Substitutions in an antibody Fv directed at a PaaI family thioesterase

The Fv covers a patch of β-strands and adjoining loops on a PaaI family thioesterase from a Gemmatimonadota bacterium, a surface rich in glutamate and arginine. All structures and effects on binding are computed, not measured.

Target: MYVSAPVNAFYRPQVSVAPREASIEIDLSPEFHHPLGAAHGSIYFKMLDDAAFFAAASLEREVFLLTASFTIHLFRPVSEGVLRAEGRVLHEGRTQYGAASELFDAQGRRIAAGSGVFLRSRTRLADLEAYRSSAGG

Starting Fv: VH: QVQLVQSGAEVKKPGASVKVSCKASGYTLTGYNIHWVRQAPGQRPEWMGWITFYNGETKYSQKFQDRVNLTRDTSASTVFMELINLRFEDTAIYYCIRGGIRAPWGQGTLVTVSS VL: EIVLTQSPLSLPVTLGQPASISCRSSQDVDENDPDDDLNWFQQRPGQSPRRLIYKFSERASGVPDRFSGSGSGTDFTLRISRVEAEDIGVYYCMQKHNLLLTFGQGTRLEIK

This is the structural model for those sequences.
Amino acid sequence: MYVSAPVNAFYRPQVSVAPREASIEIDLSPEFHHPLGAAHGSIYFKMLDDAAFFAAASLEREVFLLTASFTIHLFRPVSEGVLRAEGRVLHEGRTQYGAASELFDAQGRRIAAGSGVFLRSRTRLADLEAYRSSAGG
Amino acid sequence: QVQLVQSGAEVKKPGASVKVSCKASGYTLTGYNIHWVRQAPGQRPEWMGWITFYNGETKYSQKFQDRVNLTRDTSASTVFMELINLRFEDTAIYYCIRGGIRAPWGQGTLVTVSS
Amino acid sequence: EIVLTQSPLSLPVTLGQPASISCRSSQDVDENDPDDDLNWFQQRPGQSPRRLIYKFSERASGVPDRFSGSGSGTDFTLRISRVEAEDIGVYYCMQKHNLLLTFGQGTRLEIK
Repeated sequence: MYVSAPVNAFYRPQVSVAPREASIEIDLSPEFHHPLGAAHGSIYFKMLDDAAFFAAASLEREVFLLTASFTIHLFRPVSEGVLRAEGRVLHEGRTQYGAASELFDAQGRRIAAGSGVFLRSRTRLADLEAYRSSAGG
Repeated sequence: QVQLVQSGAEVKKPGASVKVSCKASGYTLTGYNIHWVRQAPGQRPEWMGWITFYNGETKYSQKFQDRVNLTRDTSASTVFMELINLRFEDTAIYYCIRGGIRAPWGQGTLVTVSS
Repeated sequence: EIVLTQSPLSLPVTLGQPASISCRSSQDVDENDPDDDLNWFQQRPGQSPRRLIYKFSERASGVPDRFSGSGSGTDFTLRISRVEAEDIGVYYCMQKHNLLLTFGQGTRLEIK
């Protein structure tokens, strides 16, 4: 479940989903020049985790997925510009999905990478009140 | 579905110039570099350069840097490759490529240089 | 500059049999360097090239698992475990290094 919070006004991703894949793009334009040292680390993780999550979620038709673990590796810093995360499914199991993602700057340089495990939960998508953008959209 | 659609084939005389367009449909190009390569008959693809769509920054191969110019129109999701002072050896299919994992290629634009 | 050398340049194969294509780079390709990447492309007659392998050994979306990439250092191999008629075409290795692209000469795969 993705919950909109007051601080999310600053994070406005463009999301594209296809079977087994997802892409997330955000513009870290000048209005985001607030000191983002720690926030830059958080944004890297969020983009990578979300891209992998949406890739896995593209295959799940019954239940909500939960991130069980997600590990990232940072290759280089970036302070501004457009960032794009590309997610893909690595493994589809009975109770879980393995997925990976990579983060790129606008030139295609690799900024970071991540991988993790997403568990099928007991929460059915059909039983869930329409909190999410798919139900609210 | 990502699709890059290039302008149609061109026939040019030596010394002329050509400008090939490459338009994305179904998405924007904002987060990507767009590469240009050409492929002469029977030859390998040859990299010409790239343009960063959101800010217009370019990089050219040393072979083409004096004759190629890459530009973009952000409102039309389109990039352009201009090659000047055409020679017979410039006869080739010219391709745009969006960067990234999927790396879709345009359908190609045949440029024929003949007298 | 980086040079990629493919062998063989022409590869006749029998349907259902394996095929291997080699690519040698003039410089070490470091799998731990995020600015280095080795790719394989397939170009069917009359079509644009299609990416098969990226990051040395990762299959692109929609690519059958009969295609695999391997290798390290300067030597890389594309393997097709069982050649099908649709596999006819030219195969290129490509190195991306600091955003610059270098292609091999290509290997034409033909059915005997």

Numbering is sequential along each chain. Binder residues are labelled VH or VL, and all others belong to the target. Each step is compared with the working design, the best so far.

1. VH W50Y/Y54I and VL P34V/D35W. VH W50 rests on Q107 and VH Y54 on G81, V82 and A106. VL P34 contacts F75 and R110, and VL D35 pairs with R76. Adding these substitutions should make binding far weaker. No reliable complex emerges. Losing the salt bridge while reshaping three packing residues may be too disruptive, but the effects cannot be separated.

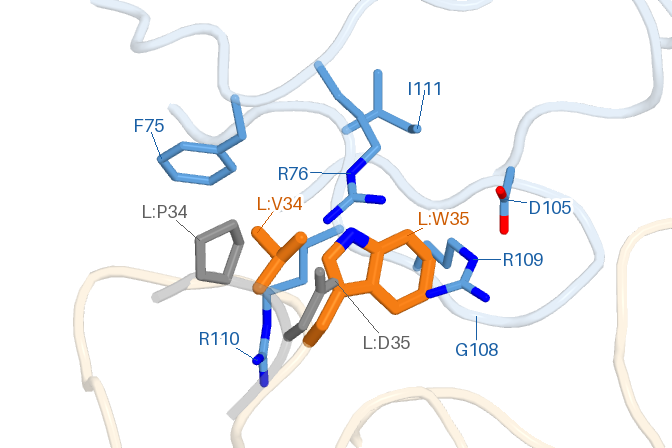
VL P34V/D35W overlaid on the earlier pose near F75, R76 and R110, with old side chains gray, new ones orange and target residues blue. In every panel, a dashed line is a polar contact in that particular model; the description keeps to bonds found in a majority of the models.

2. VH Y54L and VL K55R/E58Y/L99Y. Alongside the VH Y54 contacts, these affect salt bridges from VL K55 to E102 and VL E58 to R88, and VL L99 packing against Q107–R109. The predicted hold on the target is much looser, and the pose is uncertain. Removing the acid beside R88 may leave neighbouring positive charges uncompensated.

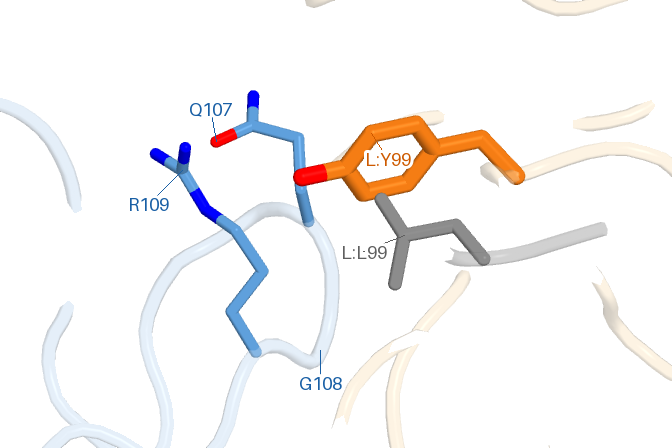
VL L99Y beside Q107, G108 and R109.

3. VH T30F/G31K/Y54D and VL S61R. VH T30 and Y54 touch V82, the VH G31 backbone hydrogen-bonds to E25 and R84, and VL S61 hydrogen-bonds to E21. The target is expected to be bound far less well than by the working design. The Fv cannot be placed reliably. Three larger side chains could crowd the interface, although none is individually implicated.

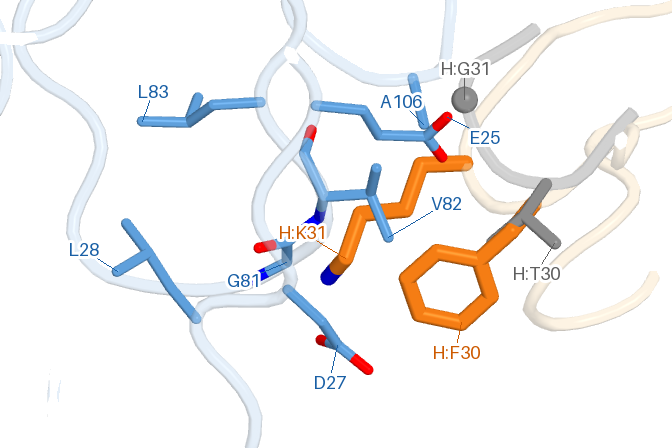
VH T30F/G31K overlaid on the earlier pose near E25, D27 and V82.

4. VH N33P. This CDR-H1 asparagine touches Q107 and hydrogen-bonds to the backbone of A106 and Q107. With proline, the Fv is predicted to bind more tightly, and the substitution is kept. The ring lies against Q107 and G108, while those hydrogen bonds and the VH T30 packing against V82 disappear. A close fit and a stiffer loop may outweigh the losses.

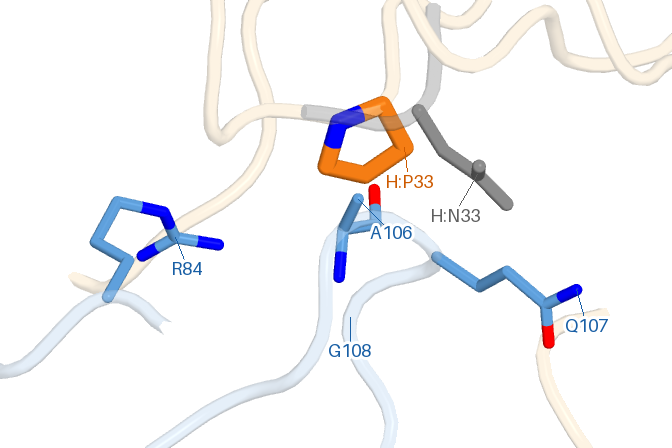
VH N33P beside A106, Q107 and G108.

5. VH T30R. The CDR-H1 threonine now only grazes E25 and V82. Adding arginine should make binding tighter, and it joins the working design. It forms a salt bridge with D27, and VH I101 gains contact with E102. The long, positive side chain probably reaches an acidic patch that threonine could not exploit.

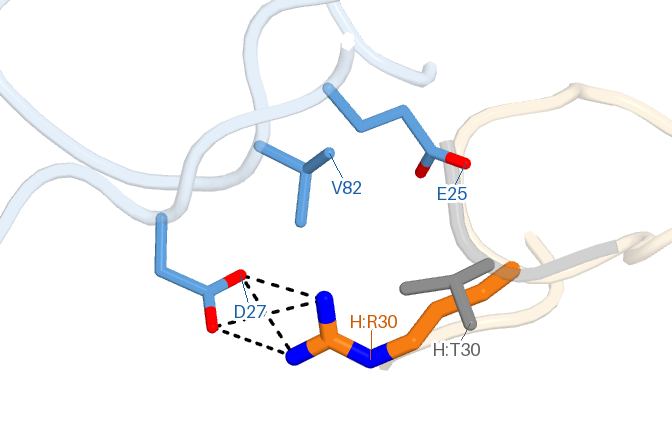
VH T30R near E25, D27 and V82.

6. VH P33G/Y54F/R102L and VL S61Q. VH P33 rests on Q107 and VH Y54 on G81, V82 and A106, while VH R102 and VL S61 both engage E21. The modelled hold is much looser, with no dependable pose. Loss of the proline's rigidity or of the salt bridge from VH R102 to E21 could each contribute.

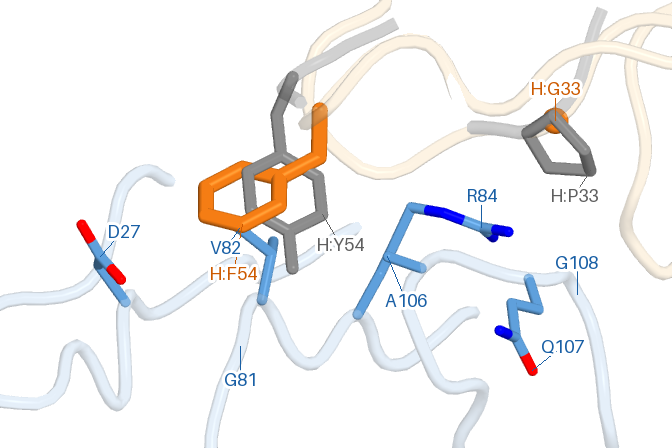
VH P33G/Y54F near D27, V82, A106 and Q107.

7. VH G31R. The glycine hydrogen-bonds to E25 and R84 through its backbone. The target is predicted to be bound much worse than by the working design, and no clear binding mode remains. A backbone lying this close to the target's strands may leave no room for arginine.

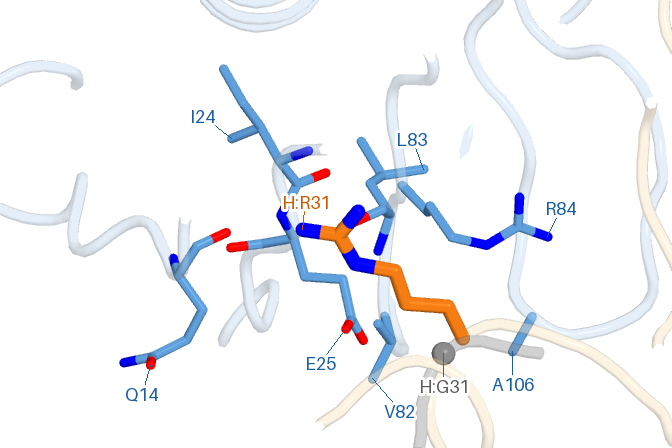
VH G31R overlaid on the earlier pose near E25, V82 and R84.

8. VL H97Y. This CDR-L3 histidine has no persistent contact with the target. The variant is expected to bind about as tightly as the working design and is not adopted. Tyrosine makes no lasting contact either, which probably explains the indifference.

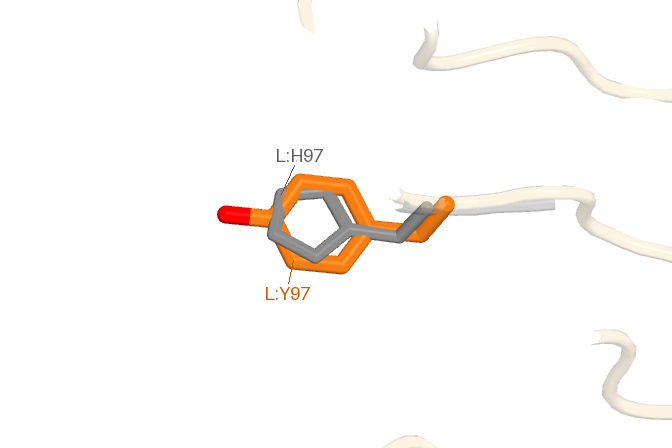
VL H97Y, with no target residue near enough to be drawn.

9. VH G31D. A short, acidic residue replaces the glycine whose backbone meets E25 and R84. Adding it should make binding far weaker. The model again finds no trustworthy pose. Since both charges are disfavoured, the likely constraint is space, or a backbone conformation that glycine adopts most easily.

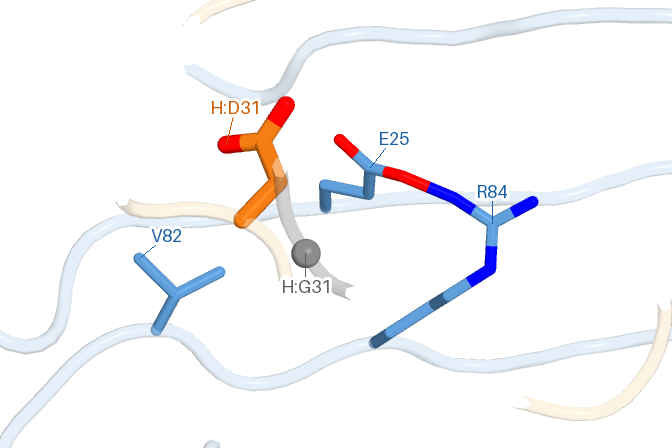
VH G31D beside E25, V82 and R84.

10. VH Y27W/T28K/Y32S and VL D35Q. VH Y27 has no stable contact, VH T28 brushes E25, VH Y32 lies against R84, and VL D35 pairs with R76. The computed hold is looser. The pose shifts, with VH S32 hydrogen-bonding to R84, VL Q35 engaging R109 and R110, and VH R98 pairing with E86 but approaching the like-charged R84. VH W27 and K28 add little contact. The new interactions apparently do not replace the aromatic packing and the R76 salt bridge.

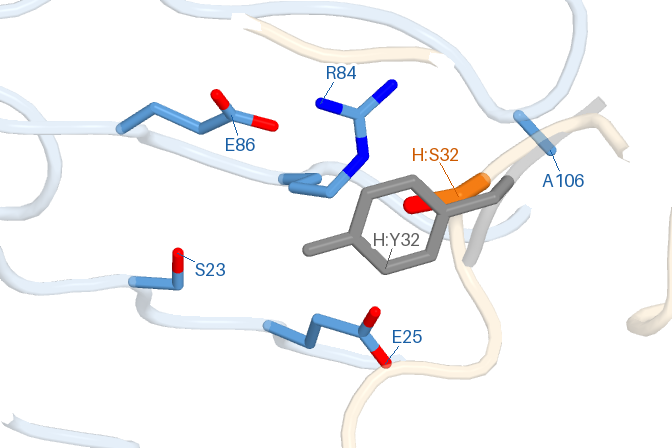
VH Y32S near E25, R84 and E86.

11. VH T52A/G99T/I101L and VL L101Y. VH T52 touches A106, and VH I101 in CDR-H3 contacts E86, E102 and F104. VH G99 and VL L101 have no regular target partner. The target is predicted to be bound better than by the working design, and all four are carried forward.

VH L101 retains a backbone hydrogen bond to E86 and now lies against E21, E86 and R88. VH A52 still touches A106, VH T99 skims R84, and VL Y101 stays out of contact. Elsewhere, VH Y32 gains a hydrogen bond to E86, VL D35 gains one to the R110 backbone, and VH E57 settles against Q107. Contacts from VH Y54 to A106 and VL K96 to G108 are lost. The gain may reflect a better overall fit and cannot be assigned to one substitution.

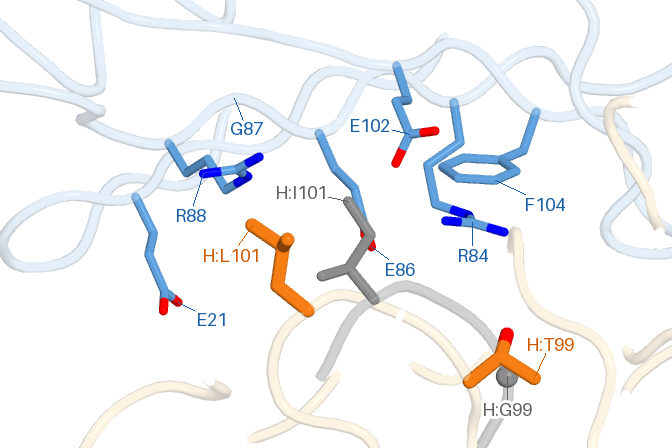
VH G99T/I101L near E21, R84, E86 and R88.

12. VL D36N. This CDR-L1 aspartate forms no lasting target contact. With asparagine, the Fv is predicted to bind about as tightly, and the working design stands. The new residue's backbone hydrogen-bonds to R110, but VL P34 loses its packing there and VL D35 its hydrogen bond. The changes plausibly cancel.

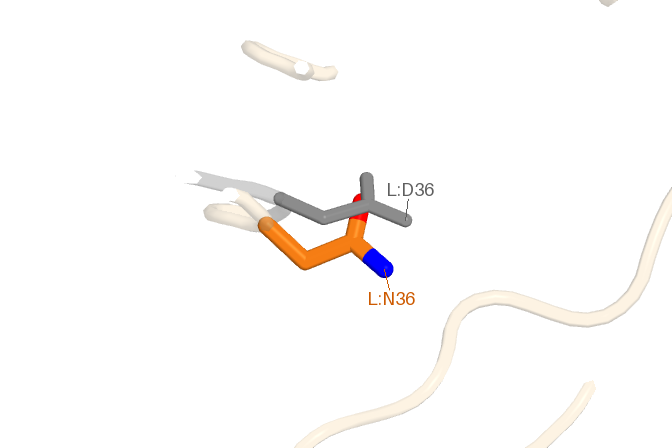
VL D36N, with no target residue near enough to be drawn.

13. VL H97Y. The histidine, still without a regular target partner, is replaced in the updated working design. Adding tyrosine should make essentially no difference to binding, and it is not kept. As in step 8, neither ring engages the target consistently.

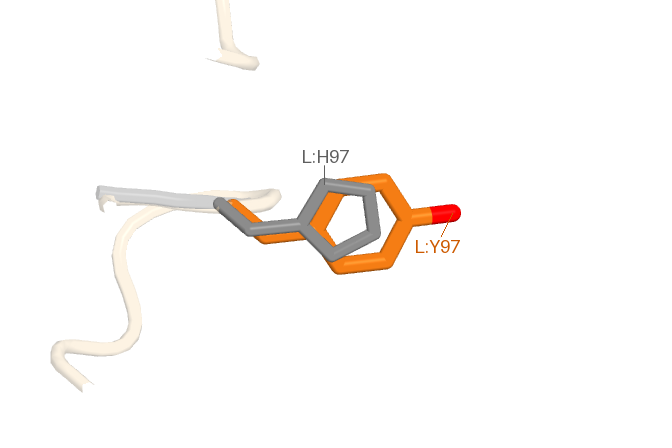
VL H97Y, with no target residue close enough to appear.

14. VL L99H. The CDR-L3 leucine sits against Q107 and R109. The predicted hold is looser. Histidine retains only R109, and the VL P34 backbone loses its hydrogen bond to R110. The flat, polar ring probably fits this target loop less well than a branched aliphatic side chain.

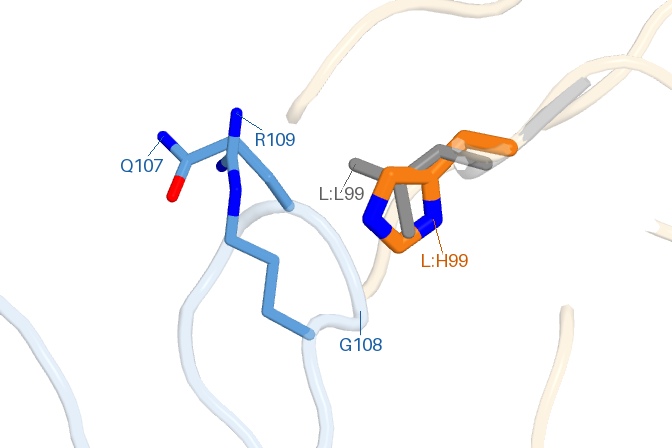
VL L99H beside Q107, G108 and R109.

15. VL Y54F. This framework tyrosine hydrogen-bonds to R88. The target is expected to be bound about as well as by the working design, which is retained. Phenylalanine lies against R88, and VL D35 loses its hydrogen bond to the R110 backbone. Ring packing appears sufficient without the hydroxyl.

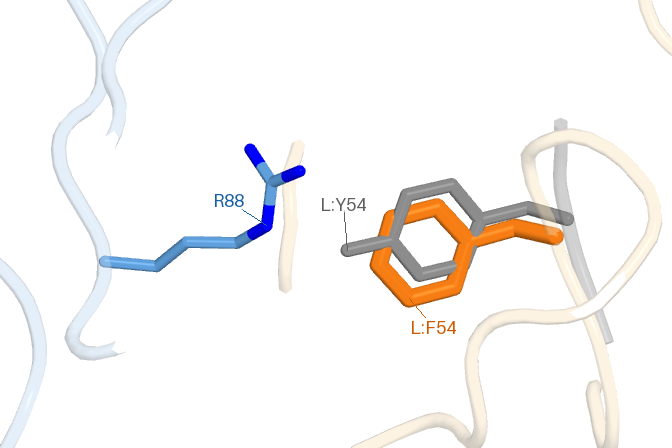
VL Y54F beside R88.

16. VH Y32Q/E57H and VL P34E/S61H. VH Y32 engages R84 and E86, VH E57 hydrogen-bonds to Q107, VL P34 contacts F75 and R110, and VL S61 is marginally in touch with E21. The variant is predicted to bind far less tightly, and its placement is unresolved. Disturbing three well-engaged positions together is a plausible cause.

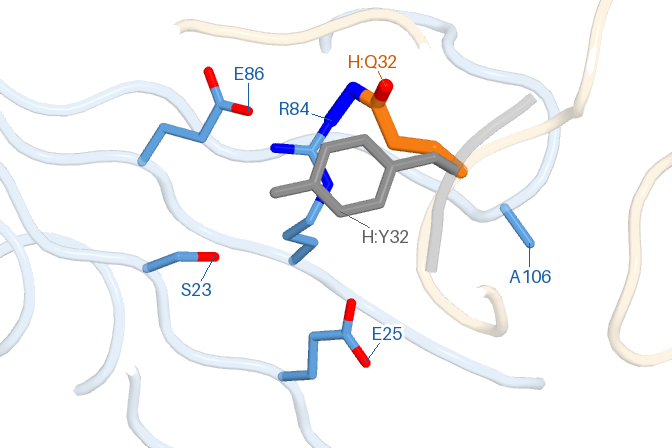
VH Y32Q near E25, R84 and E86.

The best design overall comes from step 11 and carries VH T30R/N33P/T52A/G99T/I101L and VL L101Y. It is predicted to bind far better than the starting Fv, with a confidently modelled interface in which VH R30 pairs with both E25 and D27.

Final Fv: VH: QVQLVQSGAEVKKPGASVKVSCKASGYTLRGYPIHWVRQAPGQRPEWMGWIAFYNGETKYSQKFQDRVNLTRDTSASTVFMELINLRFEDTAIYYCIRTGLRAPWGQGTLVTVSS VL: EIVLTQSPLSLPVTLGQPASISCRSSQDVDENDPDDDLNWFQQRPGQSPRRLIYKFSERASGVPDRFSGSGSGTDFTLRISRVEAEDIGVYYCMQKHNLLYTFGQGTRLEIK

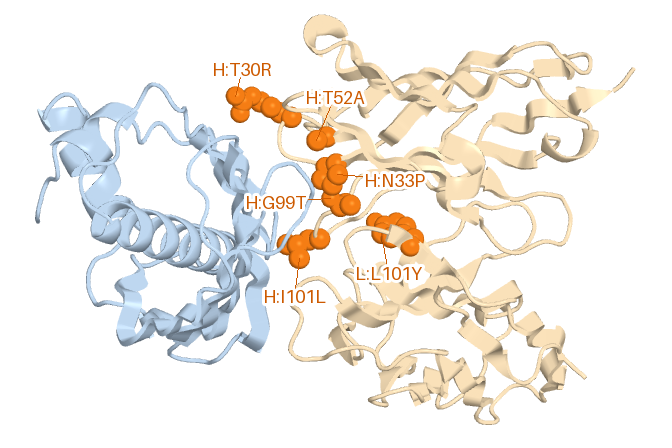
The final complex, with the target pale blue, the Fv pale orange and side chains that differ from the start as orange spheres.

For this target, the predictions favour charge matching combined with a close fit. The clearest support is in CDR-H1, for arginine at VH 30 facing E25 and D27, glycine at VH 31 against E25 and R84, and proline at VH 33 against Q107 and G108. Leucine is preferred to histidine at VL 99, and either tyrosine or phenylalanine at VL 54 suits R88.

Other features belong to the favoured design but are not tested singly. These include aromatics at VH 32, 50 and 54, leucine at VH 101 beside E86, and proline at VL 34 against F75. Basic VH R102 and VL K55 meet E21 and E102, while acidic VL D35, D37 and E58 meet R76, R110 and R88, respectively. The tested substitutions at VL 36 and 97 offer no predicted gain. The predictions argue against a side chain of either charge at VH 31, and against replacing several established packing residues or salt bridges at once.